The surface this nanobody covers on NAD(P)H-dependent oxidoreductase subunit E from Murdochiella is mostly helical. It includes a short stretch with exposed aromatic side chains, a run of acidic residues, and a hydrophobic patch on a neighbouring strand.

Target sequence, possibly one domain of the protein: MKVKICTGTRCVFYGADNILDNVTDLKESLYEYPSVPEGADFEIELCSCDGTCKTSEKRIAPVVTIDGEKMTKATSPQVMERILDGLQEEE

Starting nanobody: QVQLVESGGGLVQAGGSLRLSCAASGRTFSVRDMGWFRQAPGKERESVAAIDASDGSTHYADSVKGRFTISRDNSKNTVYLQMNSLKPEDTAVYYCAARVIEYGRYPRIIRYWGQGTQVTVSS

The two are predicted to dock like this:
Amino acid sequence: MKVKICTGTRCVFYGADNILDNVTDLKESLYEYPSVPEGADFEIELCSCDGTCKTSEKRIAPVVTIDGEKMTKATSPQVMERILDGLQEEE
Amino acid sequence: QVQLVESGGGLVQAGGSLRLSCAASGRTFSVRDMGWFRQAPGKERESVAAIDASDGSTHYADSVKGRFTISRDNSKNTVYLQMNSLKPEDTAVYYCAARVIEYGRYPRIIRYWGQGTQVTVSS
């Protein structure tokens, strides 16, 4: 699983910094989640804004992409739930 | 490390204007953006405006759009907040902030803060 978090200025302005902090804390404490299979893990990738936010009529920030699936107006609880669900489905 | 020094705060009547300045020094080459936050008494600190260090794009809280303008002087590591049409609700301590990303075992966002400058808007 690869979790890609946009850390461009607009995404951070709308909360991507909080998302990154919470996702990083989750990764450091995965062993505390009994629903997560032993040895399951994920990668954190940071990216800059691809310009999609600037061309959209609506705000889509923050943007988080998990294994190619884009989440717009992402929140920490949504991202955390998606990561945990995905890790439970691995092997 | 990044050091930030704010100036330009003060007392102003409603409808008036102020211009805040923030001078950055230190490892400024690693700064991803700079911005302004504010904290009113009894409230949490909130984002006001930000400017991207690379492309100069700007972002504003809805409460200040059309009244405040953030800008950067490329010949100086200085960011400005032009505050027009000030309202009593704008009364707060204004903090300059600079954001970097630190890469260790896991990536983290680090913010550096100035000491703050008081803005008071009387009715």

Residues are numbered sequentially along each chain, without an antibody numbering scheme. All structures and binding effects here come from computer models, and none is measured. Each trial makes one or more swaps in the incumbent, the best nanobody so far.

## Trial 1: Position 99

Q: In CDR3, R99 hydrogen-bonds to the backbone of target T7 and rests on V12. Could R to I at position 99 weaken the interaction?

A: Unlikely; predicted binding stays similar, and the incumbent remains. Isoleucine contacts target V12 and F13, and the nanobody shifts, exchanging several contacts elsewhere. The gains and losses may cancel.

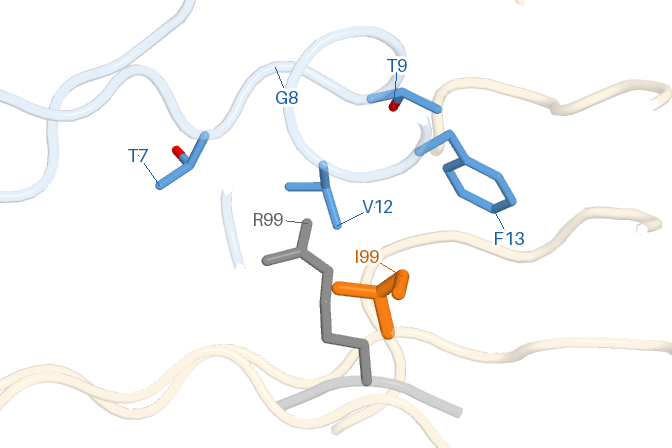
R to I at position 99, with the old side chain gray, the new one orange, and target residues including T7, V12 and F13 blue. Throughout, dashed lines are the polar contacts of just the one model drawn; some don't hold up in repeat predictions, and the text doesn't count them.

## Trial 2: Position 106

Q: CDR3's Y106 lies against target T24, K27 and E28. Is Y to S at position 106 positive, negative or null for affinity?

A: Null, the prediction says, so the swap is dropped. Serine keeps only target T24, while binder P107 gains target I44. The ring apparently offers little net benefit.

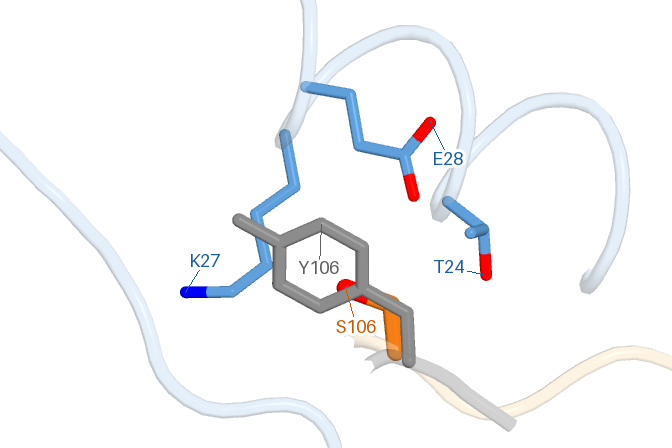
Y to S at position 106, beside target T24, K27 and E28.

## Trial 3: Position 52

Q: CDR2's D52 touches target T9 and hydrogen-bonds to it. Does D to Y at position 52 improve, impair or maintain binding?

A: It greatly impairs predicted binding, and the incumbent stands. No reliable binding arrangement emerges. A bulky ring may not fit where the short carboxylate meets the threonine.

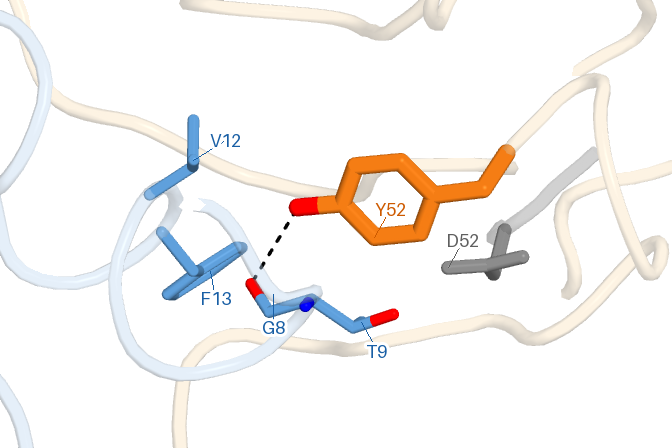
D to Y at position 52, near target T9, V12 and F13.

## Trial 4: Positions 32 and 111

Q: CDR1's R32 grazes target T9, and CDR3's R111 forms a salt bridge with target D17. With R to Y at position 32 and R to L at position 111, is affinity gained or lost?

A: Much predicted affinity is lost, and neither swap is kept. The complex cannot be modelled with confidence. Leucine cannot replace the salt bridge, but either swap could be responsible.

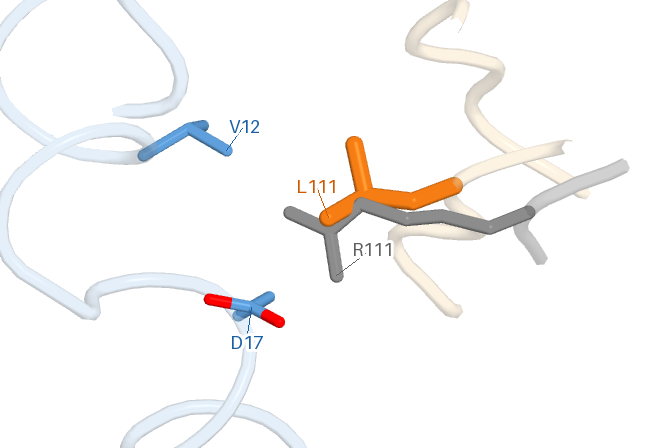
R to L at position 111, beside target V12 and D17.

## Trial 5: Position 106

Q: Binder Y106 still leans on target T24, K27 and E28. Could Y to G at position 106 weaken the interaction?

A: Unlikely; it is predicted to strengthen it, and this becomes the incumbent. Glycine hardly meets the target, but binder P107 now reaches target L20 and I44. Glycine's backbone freedom, which serine lacks, may let the proline settle into that hydrophobic patch.

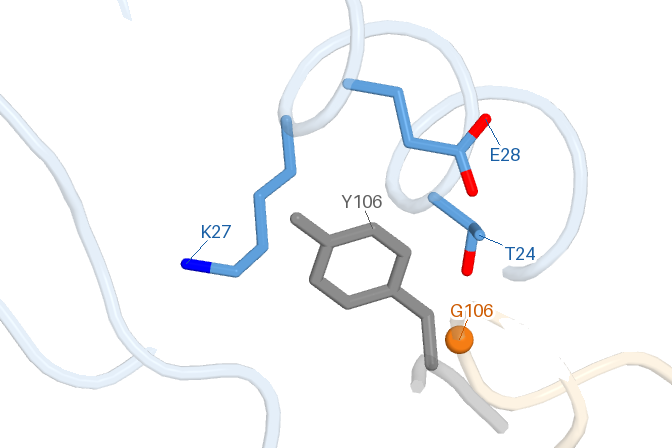
Y to G at position 106, beside target T24, K27 and E28.

## Trial 6: Positions 99 and 107

Q: Binder R99 contacts target T7 and V12, while binder P107 covers target L20, I44 and L46 and hydrogen-bonds through its backbone to T24. How would you rate R to K at position 99 with P to L at position 107: positive, negative or null?

A: Strongly negative for predicted affinity, so both are discarded. The nanobody's placement becomes uncertain. Losing proline's rigidity could disorder the loop, although the lysine may contribute.

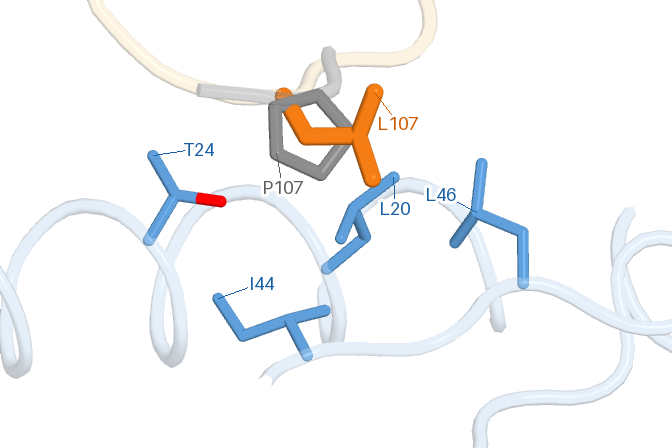
P to L at position 107, among target L20, T24, I44 and L46.

## Trial 7: Position 109

Q: CDR3's I109 sits against target D17 and L20. Does I to V at position 109 improve, impair or maintain binding?

A: It impairs modelled binding, so isoleucine stays. Valine keeps both neighbours and adds a backbone hydrogen bond to target D21, so the contacts do not explain the loss. Perhaps the smaller side chain fills the space less well.

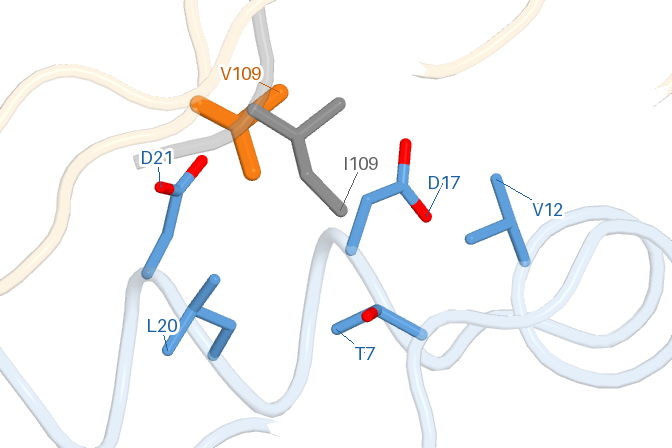
I to V at position 109, near target D17, L20 and D21.

## Trial 8: Positions 105 and 109

Q: In CDR3, R105 brushes target E28, and I109 rests on target D17 and L20. Does R to H at position 105 with I to R at position 109 gain or lose affinity?

A: It loses heavily in the prediction, and the incumbent holds. No dependable complex appears. A long, charged arginine may be unwelcome beside target L20, but its effect is not isolated.

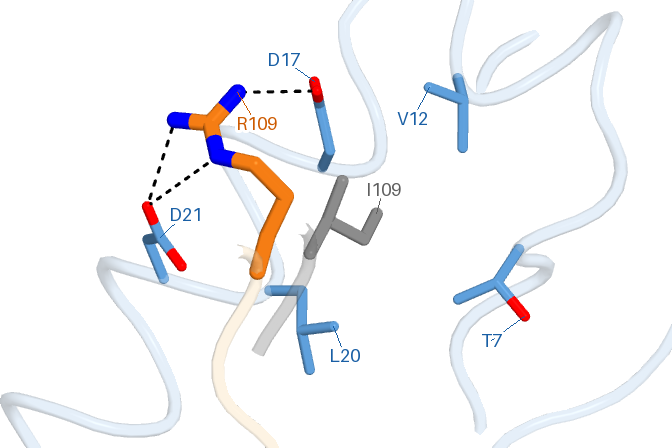
I to R at position 109, near target D17, L20 and D21.

## Trial 9: Positions 50 and 111

Q: CDR2's A50 touches target F13, and binder R111 pairs with target D17. Could A to L at position 50 with R to F at position 111 weaken the interaction?

A: Yes, weaker binding is expected, and neither is retained. Leucine contacts target T9 and F13, while binder D52 loses its packing against T9. Phenylalanine lies against target D17 but cannot hydrogen-bond to it. Crowding or the lost charge pair could explain this.

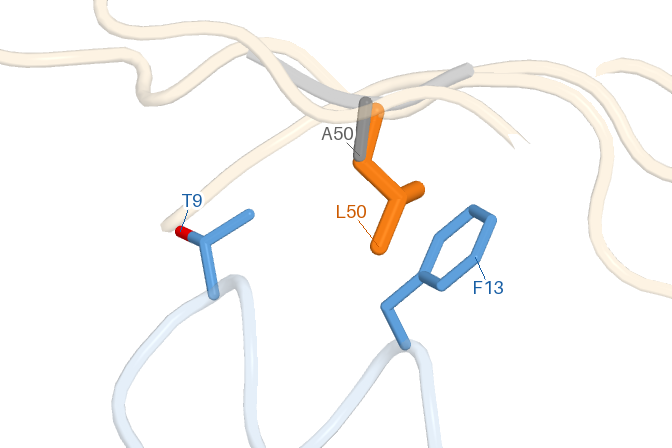
A to L at position 50, beside target T9 and F13.

## Trial 10: Position 33

Q: CDR1's D33 sits against target T9 and hydrogen-bonds to it. Is D to E at position 33 positive, negative or null for affinity?

A: Sharply negative, as computed, so aspartate stays. No trustworthy placement is found. Glutamate keeps the charge and adds just one methylene, suggesting that exact reach matters here.

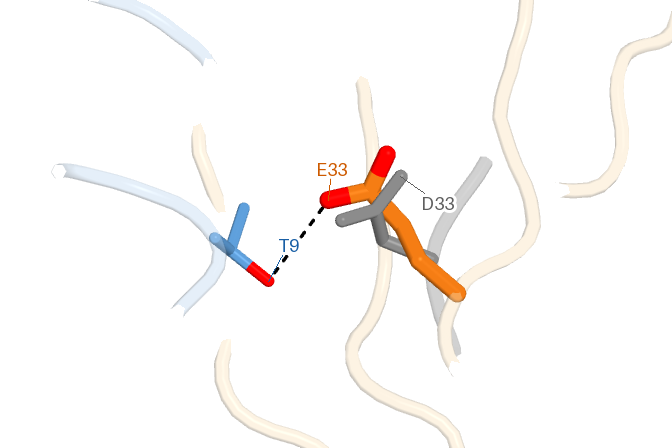
D to E at position 33, beside target T9.

## Trial 11: Positions 57 and 99

Q: CDR2's S57 has no consistent partner, and binder R99 contacts target V12 and the T7 backbone. Does S to D at position 57 with R to T at position 99 improve, impair or maintain binding?

A: It improves predicted binding, and both swaps enter the incumbent. Aspartate forms a salt bridge with target R10 and touches K54, while threonine only skims target V12. Binder R32 and H59 gain hydrogen bonds to target T7 and Y14, respectively. An acid plausibly suits those basic neighbours, though the credit cannot be divided between the swaps.

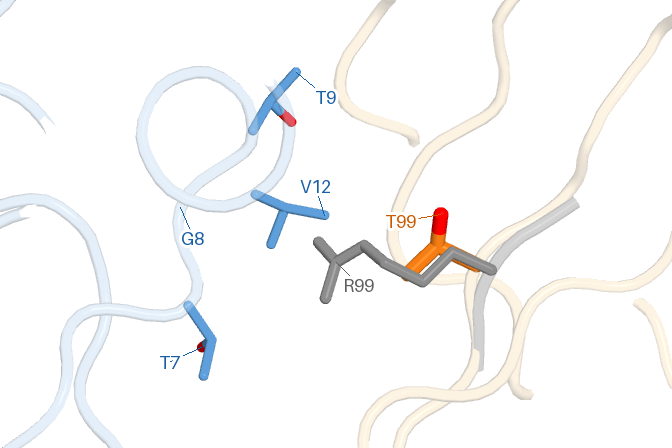
R to T at position 99, near target T7, T9 and V12.

## Trial 12: Positions 106 and 108

Q: Binder G106 grazes target T24. CDR3's R108 rests on that threonine and forms salt bridges with target D21 and D25. Does G to S at position 106 with R to Q at position 108 gain or lose affinity?

A: It loses predicted affinity and is set aside. Serine finds no lasting partner, glutamine merely brushes target L20 and L46, and binder P107 leaves target L20. Lost charge pairing and reduced flexibility may both matter.

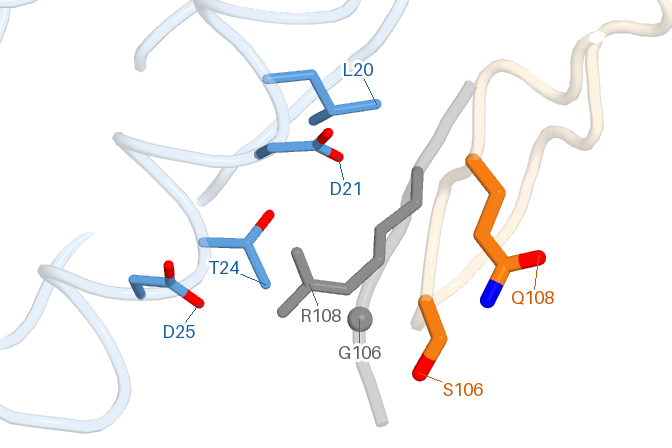
G to S at position 106 and R to Q at position 108, near target D21, T24 and D25.

## Trial 13: Positions 105 and 107

Q: Binder R105 scarcely reaches target E28, while binder P107 covers target L20, I44 and L46 and hydrogen-bonds to T24. Could R to N at position 105 with P to M at position 107 weaken the interaction?

A: Yes, the predicted weakening is large, and the incumbent stays. Asparagine makes no stable contact. Methionine lies along target I44, E45 and L46, giving up L20 and T24, and binder R108 loses target D21. This suggests a loop displaced from the helix, though neither swap is tested alone.

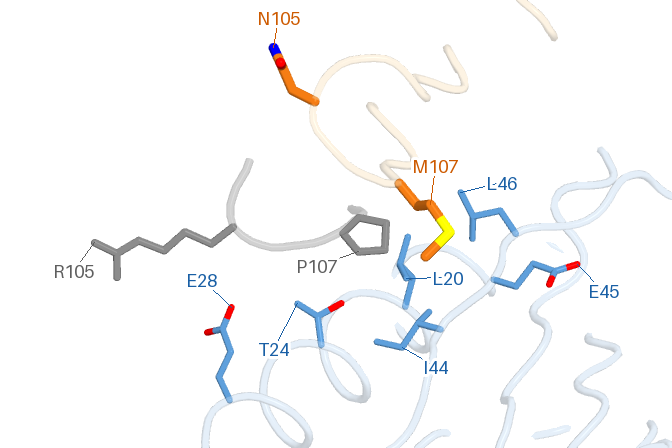
R to N at position 105 and P to M at position 107, near target L20, T24, E28, I44 and L46.

## Trial 14: Positions 57 and 111

Q: Binder D57 pairs with target R10 and touches K54. Binder R111 pairs with target D17 and hydrogen-bonds to the V12 backbone. Is D to S at position 57 with R to F at position 111 positive, negative or null?

A: Negative for computed affinity, so neither carries forward. Serine just grazes target K54, and phenylalanine contacts target V12, F13 and D17. The added packing apparently cannot repay the lost salt bridges.

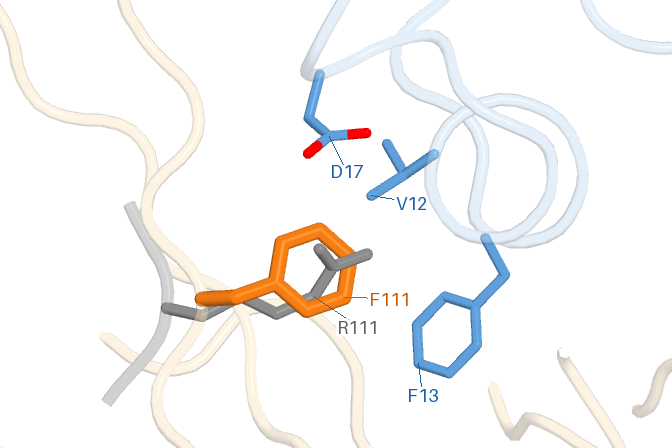
R to F at position 111, beside target V12, F13 and D17.

## Trial 15: Position 108

Q: Binder R108 bridges target D21 and D25 and leans on T24. Does R to H at position 108 improve, impair or maintain binding?

A: It is expected to impair binding, and arginine remains. Histidine hydrogen-bonds to target D21 and touches T24, but the salt bridges disappear. Shorter and mostly neutral, it probably complements these acids less well.

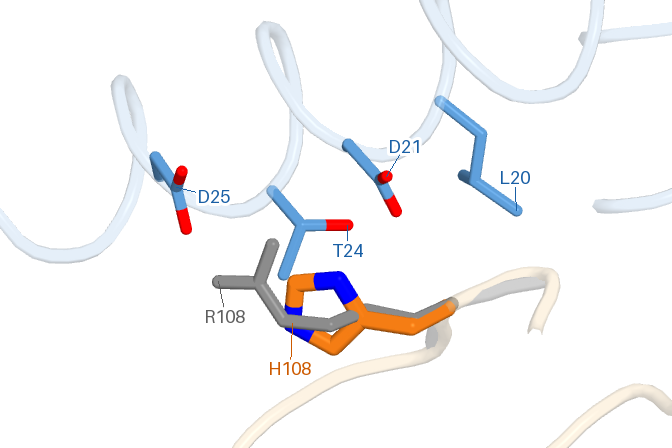
R to H at position 108, facing target D21, T24 and D25.

## Trial 16: Position 106

Q: Binder G106 makes only glancing contact with target T24. Does G to T at position 106 gain or lose affinity?

A: It loses modelled affinity, so glycine stays. Threonine has no regular partner, while binder I101 and P107 lose target L46 and L20, respectively. A branched side chain may restrict the backbone and unseat its neighbours.

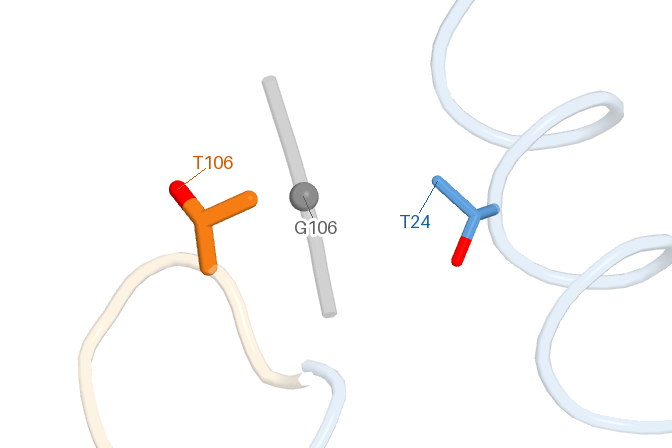
G to T at position 106, beside target T24.

## Trial 17: Position 108

Q: Binder R108 still engages target D21, T24 and D25. Could R to S at position 108 weaken the interaction?

A: Yes, predicted binding falls steeply, and the swap is rejected. Serine only skims target L20 and L46. Binder P107 loses target L20 and its hydrogen bond to T24, and binder I101 loses target L46. Arginine's salt bridges seem to anchor the surrounding loop.

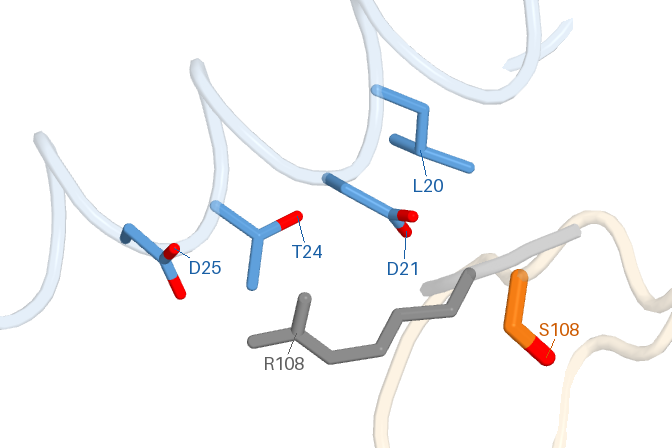
R to S at position 108, near target L20, D21, T24 and D25.

## Trial 18: Position 103

Q: CDR3's Y103 rests on target L46. Is Y to L at position 103 positive, negative or null for affinity?

A: Roughly null in the prediction, leaving the incumbent unchanged. Leucine hardly reaches target L46, so tyrosine's contact there probably contributes little.

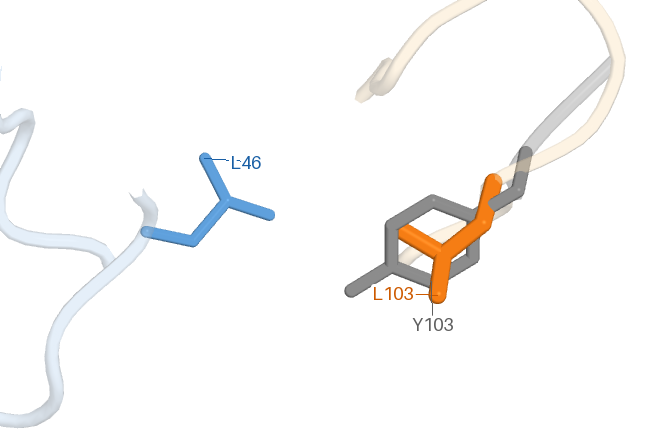
Y to L at position 103, beside target L46.

## Trial 19: Position 111

Q: Binder R111 forms a salt bridge with target D17 and hydrogen-bonds to the V12 backbone. Does R to Y at position 111 improve, impair or maintain binding?

A: It improves computed binding and becomes the incumbent. Tyrosine both lies against target D17 and hydrogen-bonds to it. Its hydroxyl may supply what phenylalanine and leucine lack, although those appear only alongside other swaps.

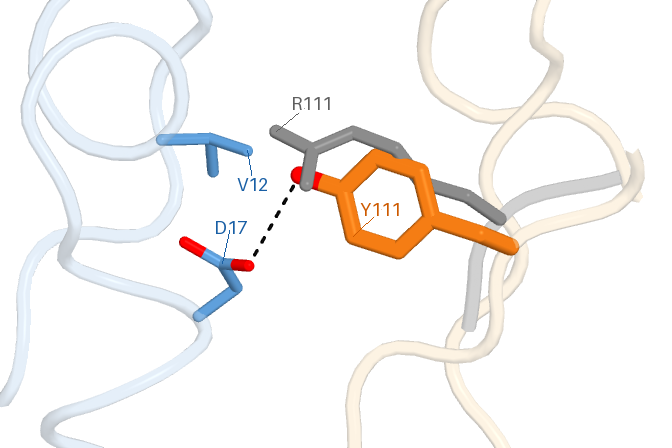
R to Y at position 111, beside target V12 and D17.

## What this target wants

The best design overall carries S to D at position 57, R to T at position 99, Y to G at position 106 and R to Y at position 111. It is predicted to bind far better than the start, through a confidently modelled interface.

Final nanobody: QVQLVESGGGLVQAGGSLRLSCAASGRTFSVRDMGWFRQAPGKERESVAAIDASDGDTHYADSVKGRFTISRDNSKNTVYLQMNSLKPEDTAVYYCAATVIEYGRGPRIIYYWGQGTQVTVSS

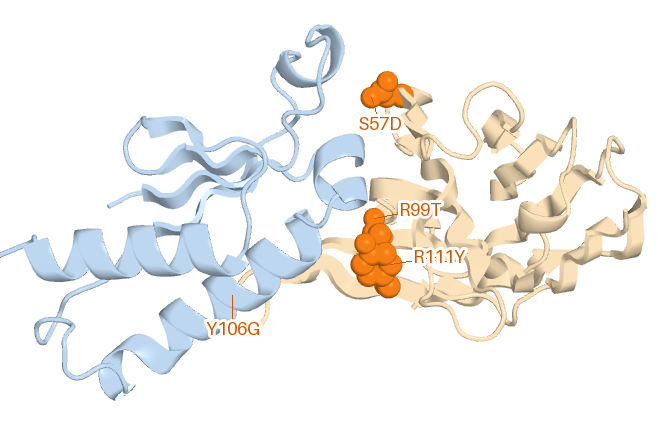
The whole final complex, with the target pale blue, the binder pale orange, and side chains that differ from the start as orange spheres.

In CDR3, the predictions favor a flexible glycine at 106 followed by proline at 107, which covers target L20, I44 and L46. They favor a long, positive arginine at 108 for target D21, D25 and E28, isoleucine at 109 against target L20, and a hydrogen-bonding tyrosine at 111 for target D17. Positions 99 and 103 appear more tolerant.

In the other loops, they favor short aspartates at 33 and 52 for target T9. Aspartate at 57, facing target R10, is favored together with threonine at 99. Binder S47, A50 and H59 complete the interface around target F13.

The predictions argue against lengthening 33, adding bulk at 52, placing a branched residue at 106, removing the charge at 108 or trimming 109. Replacing the proline at 107 or putting a purely hydrophobic side chain at 111 also looks unfavorable, though that evidence comes only from paired swaps.